Fitting a nanobody to lactoylglutathione lyase

How does a binder grip a surface where greasy side chains, charges of both signs and polar backbone lie close together? That is the problem at this site on lactoylglutathione lyase, where a helix runs through a loop into a strand. Covering its hydrophobic parts also displaces water from polar neighbors, which then need new partners.

The target sequence is: MKPFLEHLNMTSTDVDETVRFLMTAMPEFSIRGAGGGEKAQRWVHVGTDDSYLCIEDRGATERGPHRPYVHPGMNHMGFVVSDSAALAKRMQEAGYKQGAKYLDHPHRHRYYFFDHDGNEYEFVEYFSEDPSEKNKYES

The starting nanobody is: QLQLVESGGGLVQAGGSMRLSCAASRNIIDMEVGWHRQAPGKQRELVAKIYYQNPYYADSVKGRFTISRDNTKNTVYLQMNSLKVEDTAVYYCAAYDYRSGELYWGQGTQVTVSS

Here is the predicted structure of the unmutated complex.
């Protein structure tokens, strides 16, 4: 078995809103499980059978001082999607903040959106199954 | 507790249309709600689901089926168009309350598509 990214664990100021963001962008995702609450730290797993995000409530009420693209750490998360234009429409209609948009590459389109905590997500649609076309760095 | 009651199944000719309803006994706004089906001798499979206003469809029904919800009636609908013989199955409504971890199922409604 080749290694793959099985999950990412992140803290949210509002777990249900993070879940809503993810499910709006990627309705193919499912809520795989949830736990905690009342007197335990609440968590929700959202994704597919093979990989997921774990969203935790750790009592945070605001994003910390980390500045993406400036401080060491995560800048954005990328997801492969089908029909990126329909995704963008759903996210815009839901009122999510849109970031960059790159539609000029011959083999892919990319859209960026921010969740309520300011985390940046990249959604990539590929128009080729050929690795030499998908992974081409030149436009 | 949550009760789910399906309705709208029956016999229909291929190419026809049918609408299933799933009435819930209480508010299901924040639940993942969907339709599964089971044909004779087959495993139960997801047909469509909806979370808030974001639907998802299995490839076999994409473009033919539409899931929707009416939150004022606590009801989820499955509009089935261009029906095929292979759509013949018992259709089950399911609701997952992930906050409590409870998964609720209806009793099912038969859909039979004749050629």
């Amino acid at each position: 078995m080749k290694p793959f990214l099985e999950h990412l664990n992140m803290t949210s100021t509002d777990v249900d809103e993070t879940v809503r963001f993810l499910m709006t962008a990627m309705p193919e995702f499912s809520i795989r499980g949830a736990g905690g609450g009342e007197k335990a730290q609440r968590w929700v797993h959202v994704g597919t059978d093979d990989s997921y995000l774990c969203i935790e409530d750790r009592g945070a009420t605001e994003r910390g001082p980390h500045r993406p693209y400036v401080h060491p750490g995560m800048n954005h998360m990328g997801f492969v999607v089908s029909d990126s234009a329909a995704l963008a429409k759903r996210m815009q209609e839901a009122g999510y903040k849109q970031g960059a948009k790159y539609l000029d590459h011959p083999h892919r389109h990319r859209y960026y959106f921010f969740d309520h905590d300011g985390n940046e997500y990249e959604f990539v649609e590929y128009f080729s199954e050929d690795p030499s076309e998908k992974n081409k760095y030149e436009s | 507790q949550l009760q789910l009651v399906e309705s709208g199944g029956g016999l229909v000719q291929a190419g026809g249309s049918m609408r299933l309803s799933c009435a819930a006994s209480r508010n299901i706004i924040d639940m993942e709600v969907g339709w599964h089906r089971q044909a004779p001798g087959k495993q139960r499979e997801l047909v469509a689901k909806i979370y808030y206003q974001n639907p998802y469809y299995a490839d076999s029904v994409k473009g033919r089926f539409t899931i929707s919800r009416d939150n004022t009636k606590n009801t989820v609908y499955l509009q089935m168009n261009s029906l095929k013989v292979e759509d013949t199955a018992v259709y089950y409504c399911a609701a997952y309350d992930y906050r409590s971890g409870e998964l609720y199922w209806g009793q099912g409604t038969q859909v039979t598509v004749s050629s």

Both the structures and the binding outcomes here are computed, and none has been measured. Numbering is sequential along each chain, with no antibody scheme. Each variant is compared with the template, the best design so far, which at first is the starting nanobody.

Q: Does the R99Q variant lose or gain affinity relative to the template?

A: It is predicted to lose a great deal. The binder's Arg99, in CDR3, forms a salt bridge with Asp16 on the target helix, despite sitting near the target's Arg42. Glutamine removes the positive charge, and the variant has no reliable modelled pose. The salt bridge probably outweighs any repulsion between the arginines.

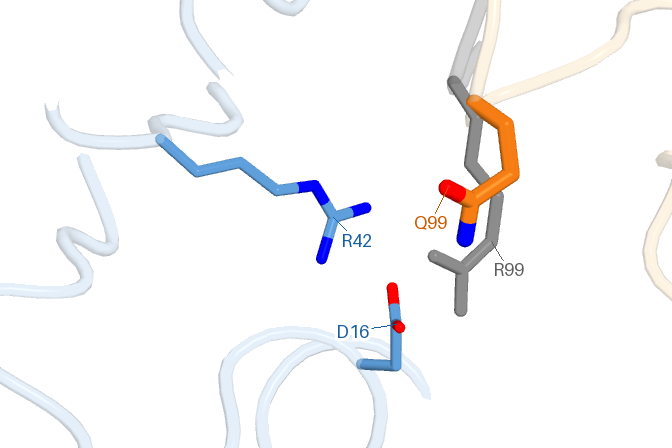
R99Q, laid onto the template's pose near target Asp16 and Arg42, with the old side chain gray, the new one orange and target residues blue. Each close-up shows one of several predicted models, with close polar atoms joined by dashes; only those that persist from model to model count as bonds in the text.

Q: True or false: with E32Q, the binder no longer binds as well as the template.

A: False; predicted binding is far better. In CDR1, Glu32 only grazes the target, whereas Gln32 rests against target Ile31 and hydrogen-bonds to its backbone. Elsewhere, binder Lys49 gains a hydrogen bond to the backbone of target Pro27, and binder Tyr96 gains contact with target Gly33 and a hydrogen bond to the Ala34 backbone. A neutral amide is plausibly easier to bury than a carboxylate, and it can donate hydrogen bonds. This variant becomes the template.

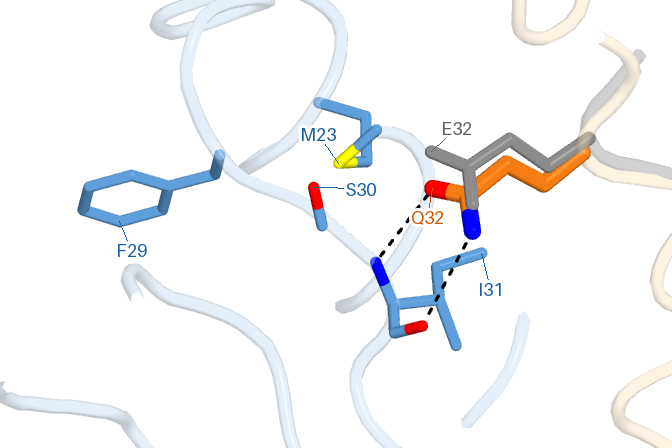
E32Q beside target Met23, Phe29, Ser30 and Ile31.

Q: Does Y56V gain or lose affinity for the target, and why?

A: It loses heavily in the prediction. The binder's Tyr56, in CDR2, lies against Pro27 and Glu28 of the target loop. With valine, no convincing complex emerges. Aromatic rings stack well on proline, and a short, branched side chain probably cannot cover the same surface.

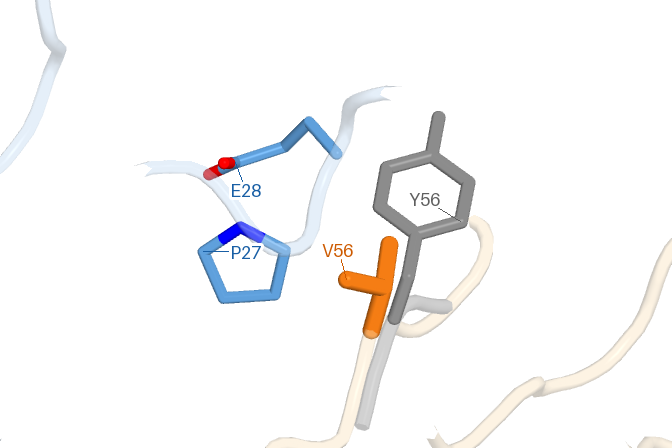
Y56V with target Pro27 and Glu28.

Q: True or false: the K49V variant would outperform the template in binding.

A: False, it is expected to underperform badly. In the template, Lys49 of CDR2 hydrogen-bonds to target Ser30 and to the backbone of Pro27 and Phe29. Valine has neither the reach nor the amino group for this, which may be why the variant cannot be placed with confidence.

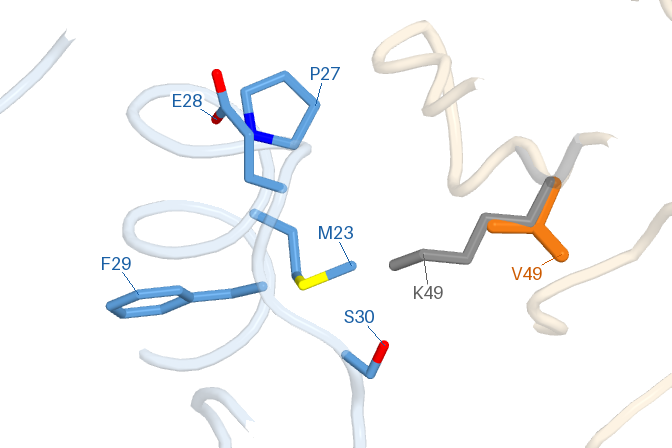
K49V, overlaid on the template's pose, with target Met23 and Pro27 through Ser30.

Q: Does Q32R leave binding unchanged?

A: No, predicted binding drops sharply. The binder gives up the glutamine that fits against target Ile31 and its backbone, and its position becomes uncertain. Arginine can also donate hydrogen bonds, but it is longer and charged. Since glutamate also does worse, this spot seems to suit a neutral group of moderate size.

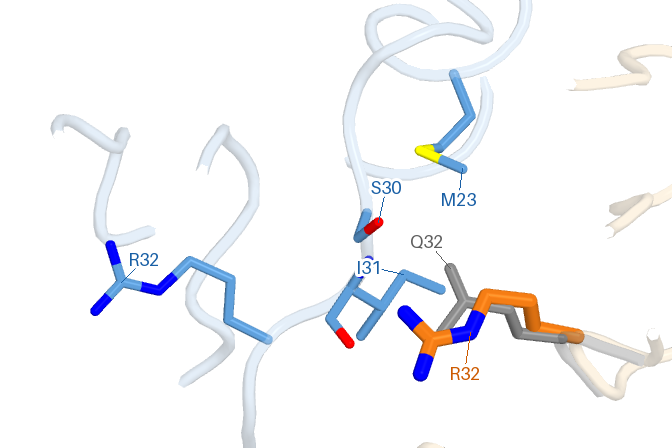
Q32R, overlaid on the template's pose, with target Met23, Ser30, Ile31 and Arg32.

Q: Is affinity lost or gained with Y96K?

A: Much of the predicted affinity is lost. The binder's Tyr96, in CDR3, covers target Ile31 and Gly33 and hydrogen-bonds to the backbone of Ala34. The lysine variant finds no dependable binding mode. A flexible, charged chain is presumably a poor substitute for a flat ring along this strand.

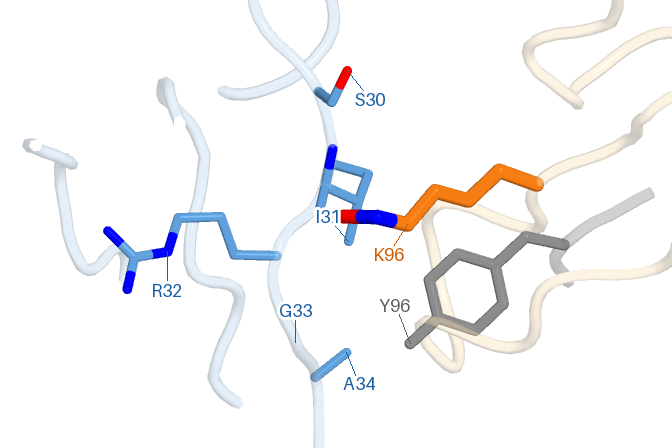
Y96K alongside target Ser30 through Ala34.

Q: True or false: with Y96F, the binder holds the target less well than the template does.

A: True, it is predicted to bind less well, though the loss is smaller than with lysine. Phe96 still covers target Ile31 and Gly33, but without the hydroxyl it loses the bond to Ala34. Binder Tyr98 also loses its hydrogen bond to target Asp16 and its contact with Ala34, while picking up Val19. The hydroxyl may therefore help position CDR3 as a whole.

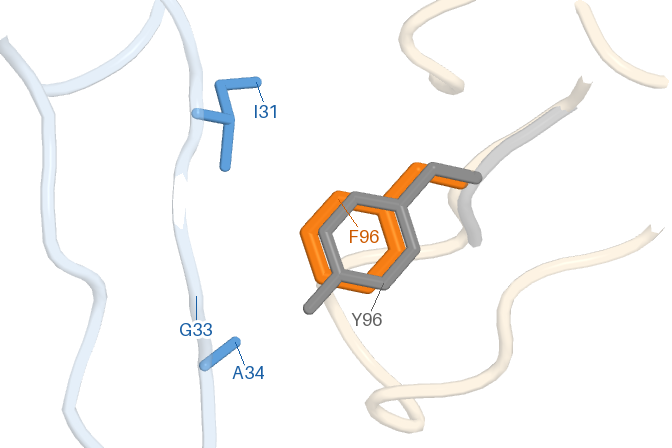
Y96F with target Ile31, Gly33 and Ala34.

Q: Compared with the template, does K49I gain or lose affinity, and why?

A: It suffers a large predicted loss. Isoleucine cannot replace the hydrogen bonds from binder Lys49 to the target loop, and no trustworthy pose results. Together with valine, it suggests that this loop needs a long polar partner.

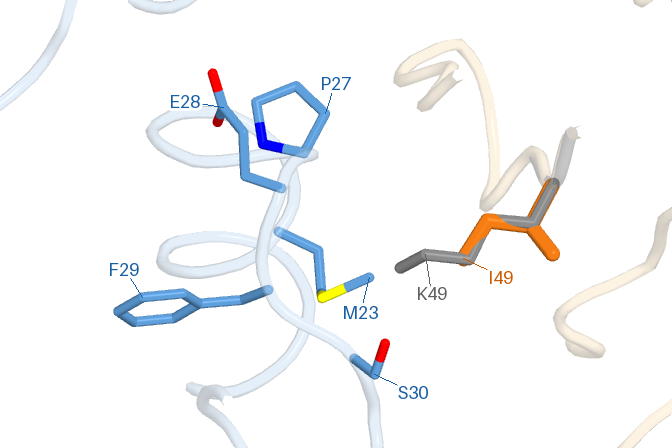
K49I, overlaid on the template's pose, with target Met23 and Pro27 through Ser30.

Q: True or false: the G101S variant would outperform the template.

A: True, it is predicted to bind better. Gly101 in CDR3 makes no lasting contact with the target, whereas Ser101 hydrogen-bonds to the backbone of target Ala34. Binder Tyr98 also gains contact with target Val19. The small hydroxyl appears to add an attachment to the strand without crowding it. G101S joins E32Q in the template.

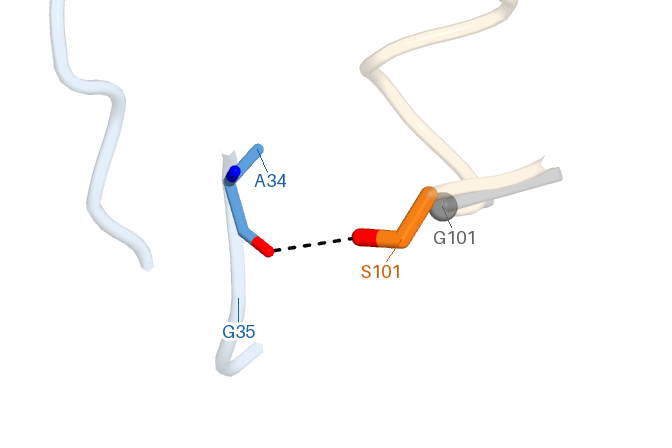
G101S beside target Ala34 and Gly35.

Q: Is binding the same after Y56R?

A: No, computed binding falls steeply. The binder loses the ring that lies on target Pro27 and Glu28, and no clear docking arrangement remains. Arginine could in principle pair with Glu28, but this result and Y56V both suggest that the broad aromatic face is what matters.

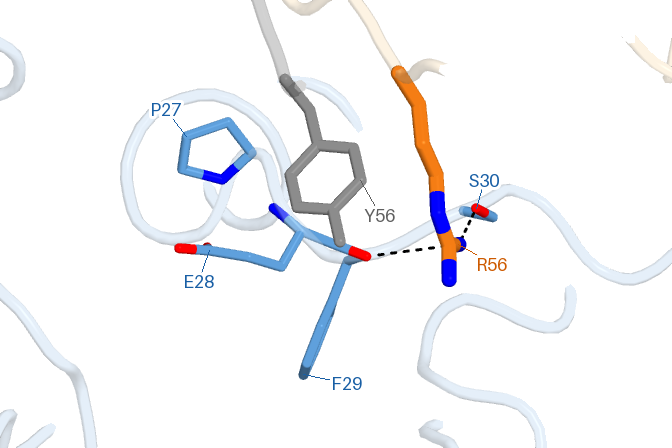
Y56R with target Pro27, Glu28, Phe29 and Ser30.

Q: Does the R99T variant lose or gain affinity?

A: It loses by a wide predicted margin. Binder Arg99 both presses against target Asp16 and forms a salt bridge with it, while Thr99 merely brushes target Arg42. Threonine is short and neutral, so it likely has no way to replace that pairing.

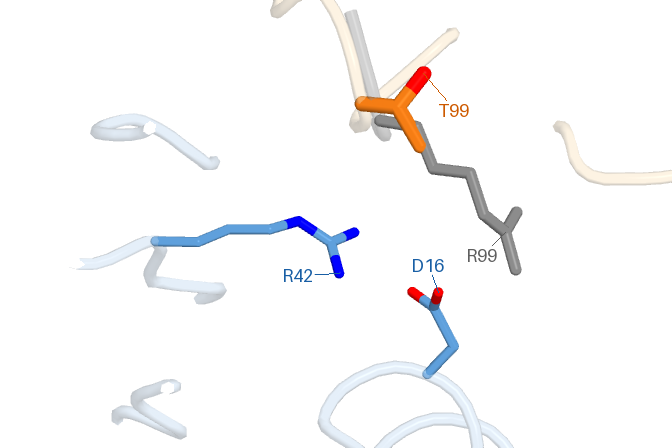
R99T near target Asp16 and Arg42.

Q: True or false: with R99D, the binder no longer binds as well as the template.

A: True, its predicted binding is far weaker. Aspartate replaces the salt bridge partner of target Asp16 with another negative charge, and the modelled complex is unreliable. Any attraction to target Arg42 apparently fails to compensate. The template keeps Arg99.

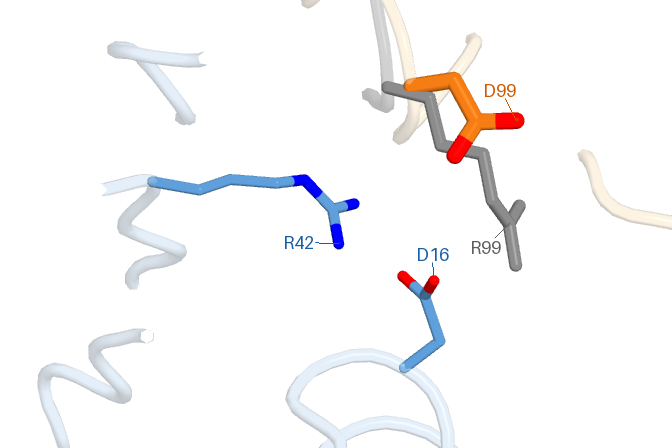
R99D, overlaid on the template's pose, with target Asp16 and Arg42.

Q: Does Y98H gain or lose affinity, and what explains it?

A: It loses substantially in the calculation. Tyr98 in CDR3 hydrogen-bonds to target Asp16 and nestles among Val19, Ile31, Ala34 and Val44. Histidine keeps the hydrogen bond and the contacts with Ile31 and Val44, but loses Val19 and Ala34. Its smaller, more polar ring probably fills this hydrophobic patch less well.

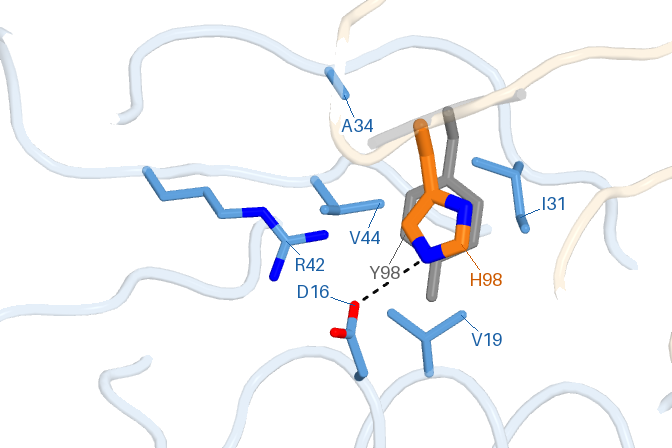
Y98H among target Asp16, Val19, Ile31, Ala34, Arg42 and Val44.

Q: True or false: the Q53D variant would beat the template at binding.

A: True, it comes out ahead in predicted binding. Neither Gln53 nor Asp53, in CDR2, touches the target consistently, so the contacts do not explain the gain. Longer-range electrostatics or a change in loop shape could contribute, but these are guesses. Q53D is carried into the template.

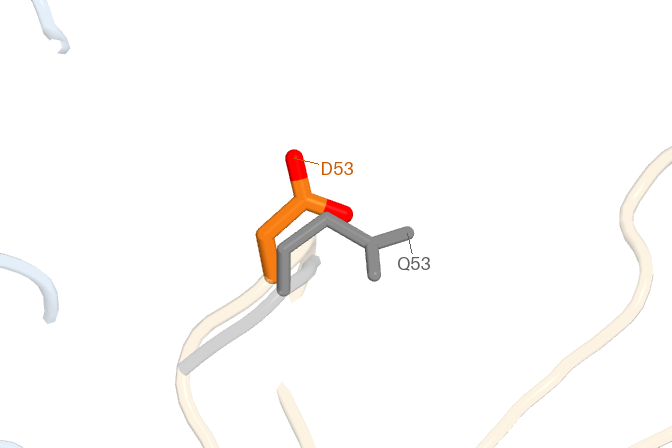
Q53D on the binder, with no target residue close enough to be drawn.

Q: Does Y51R leave binding unchanged?

A: No, predicted binding goes down a long way. Tyr51 in CDR2 sits against target Val19, Arg20 and Met23 on the helix, as well as Ile31. The arginine variant has no well-defined pose, perhaps because it brings a positive charge to a mostly greasy surface beside Arg20.

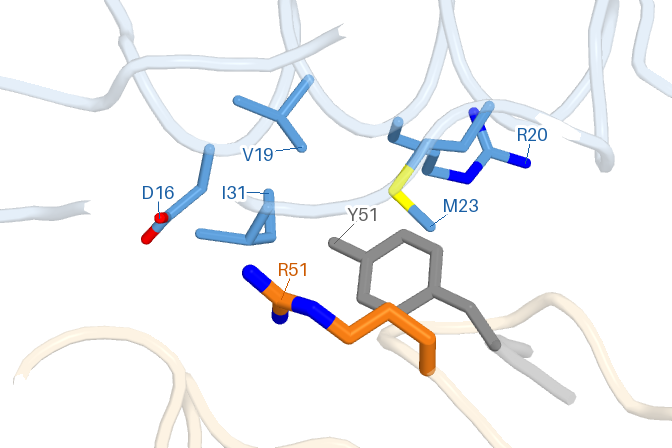
Y51R with target Asp16, Val19, Arg20, Met23 and Ile31.

Q: Relative to the template, does P55I lose or gain affinity?

A: It is expected to lose a lot. Pro55 in CDR2 only skims target Pro27, yet with isoleucine the binder cannot be placed reliably. So faint a contact does not explain the loss. Proline restricts the backbone and may hold its binder neighbors, Asn54 and Tyr56, in position.

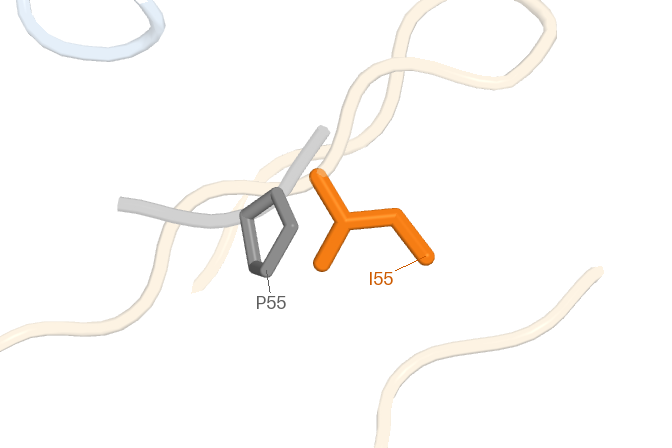
P55I on the binder, with no target residue near enough to be shown.

Q: True or false: with Y51A, the binder binds less well than the template.

A: True, far less well according to the prediction. Alanine removes the ring that spans the target helix and Ile31, leaving no credible pose. Since alanine adds no charge, losing the aromatic packing seems damaging in itself, which fits the arginine result too.

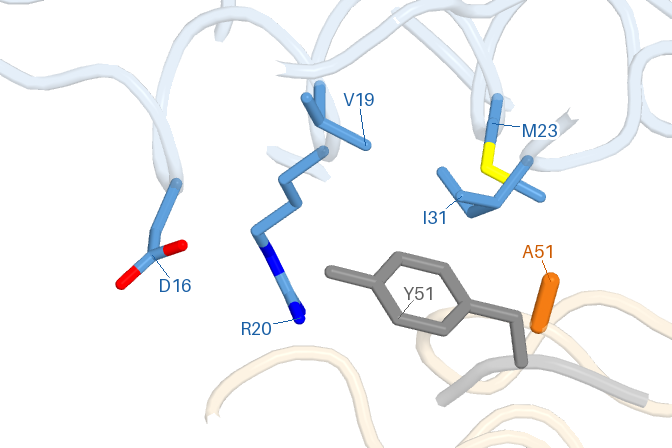
Y51A with target Asp16, Val19, Arg20, Met23 and Ile31.

The best design of the series carries E32Q, Q53D and G101S. It has a confidently modelled interface and is predicted to bind far better than the starting nanobody.

Its sequence is: QLQLVESGGGLVQAGGSMRLSCAASRNIIDMQVGWHRQAPGKQRELVAKIYYDNPYYADSVKGRFTISRDNTKNTVYLQMNSLKVEDTAVYYCAAYDYRSSELYWGQGTQVTVSS

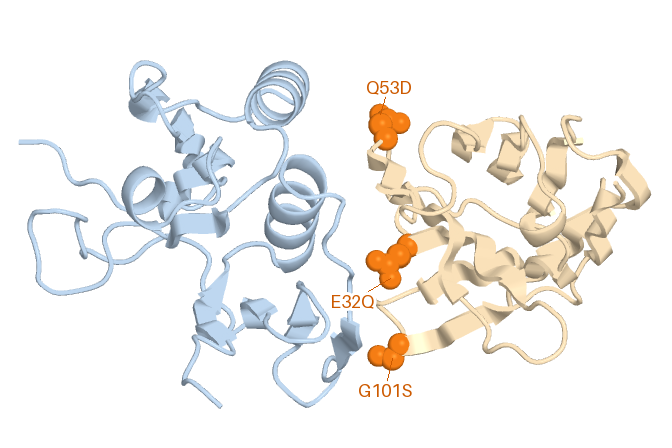
The whole final complex, with the target pale blue, the binder pale orange and the side chains that differ from the start as orange spheres.

What does this target want from a binder? The predictions favor tyrosines over its hydrophobic surfaces: binder Tyr51 against the helix and target Ile31, Tyr56 on the loop, Tyr96 along the strand and Tyr98 between helix and strand. At position 96, the hydroxyl appears to count as well as the ring. Binder Tyr52 and Asn54 also meet the helix, at target Arg20 and Thr24, though no variant tests them.

Around those rings, the predictions favor polar side chains that reach the target's backbone: a neutral glutamine at binder position 32 for target Ile31, a long lysine at 49 for the loop around Phe29, and a small serine at 101 for Ala34. They also favor arginine at 99 to pair with target Asp16. Binder Asp53 and Pro55 are preferred despite making little or no contact.

By the same predictions, the things to avoid are trading the tested tyrosines for smaller or charged residues, placing a charge at 32, putting a branched hydrophobic side chain at 49 or 55, and removing or reversing the positive charge at 99.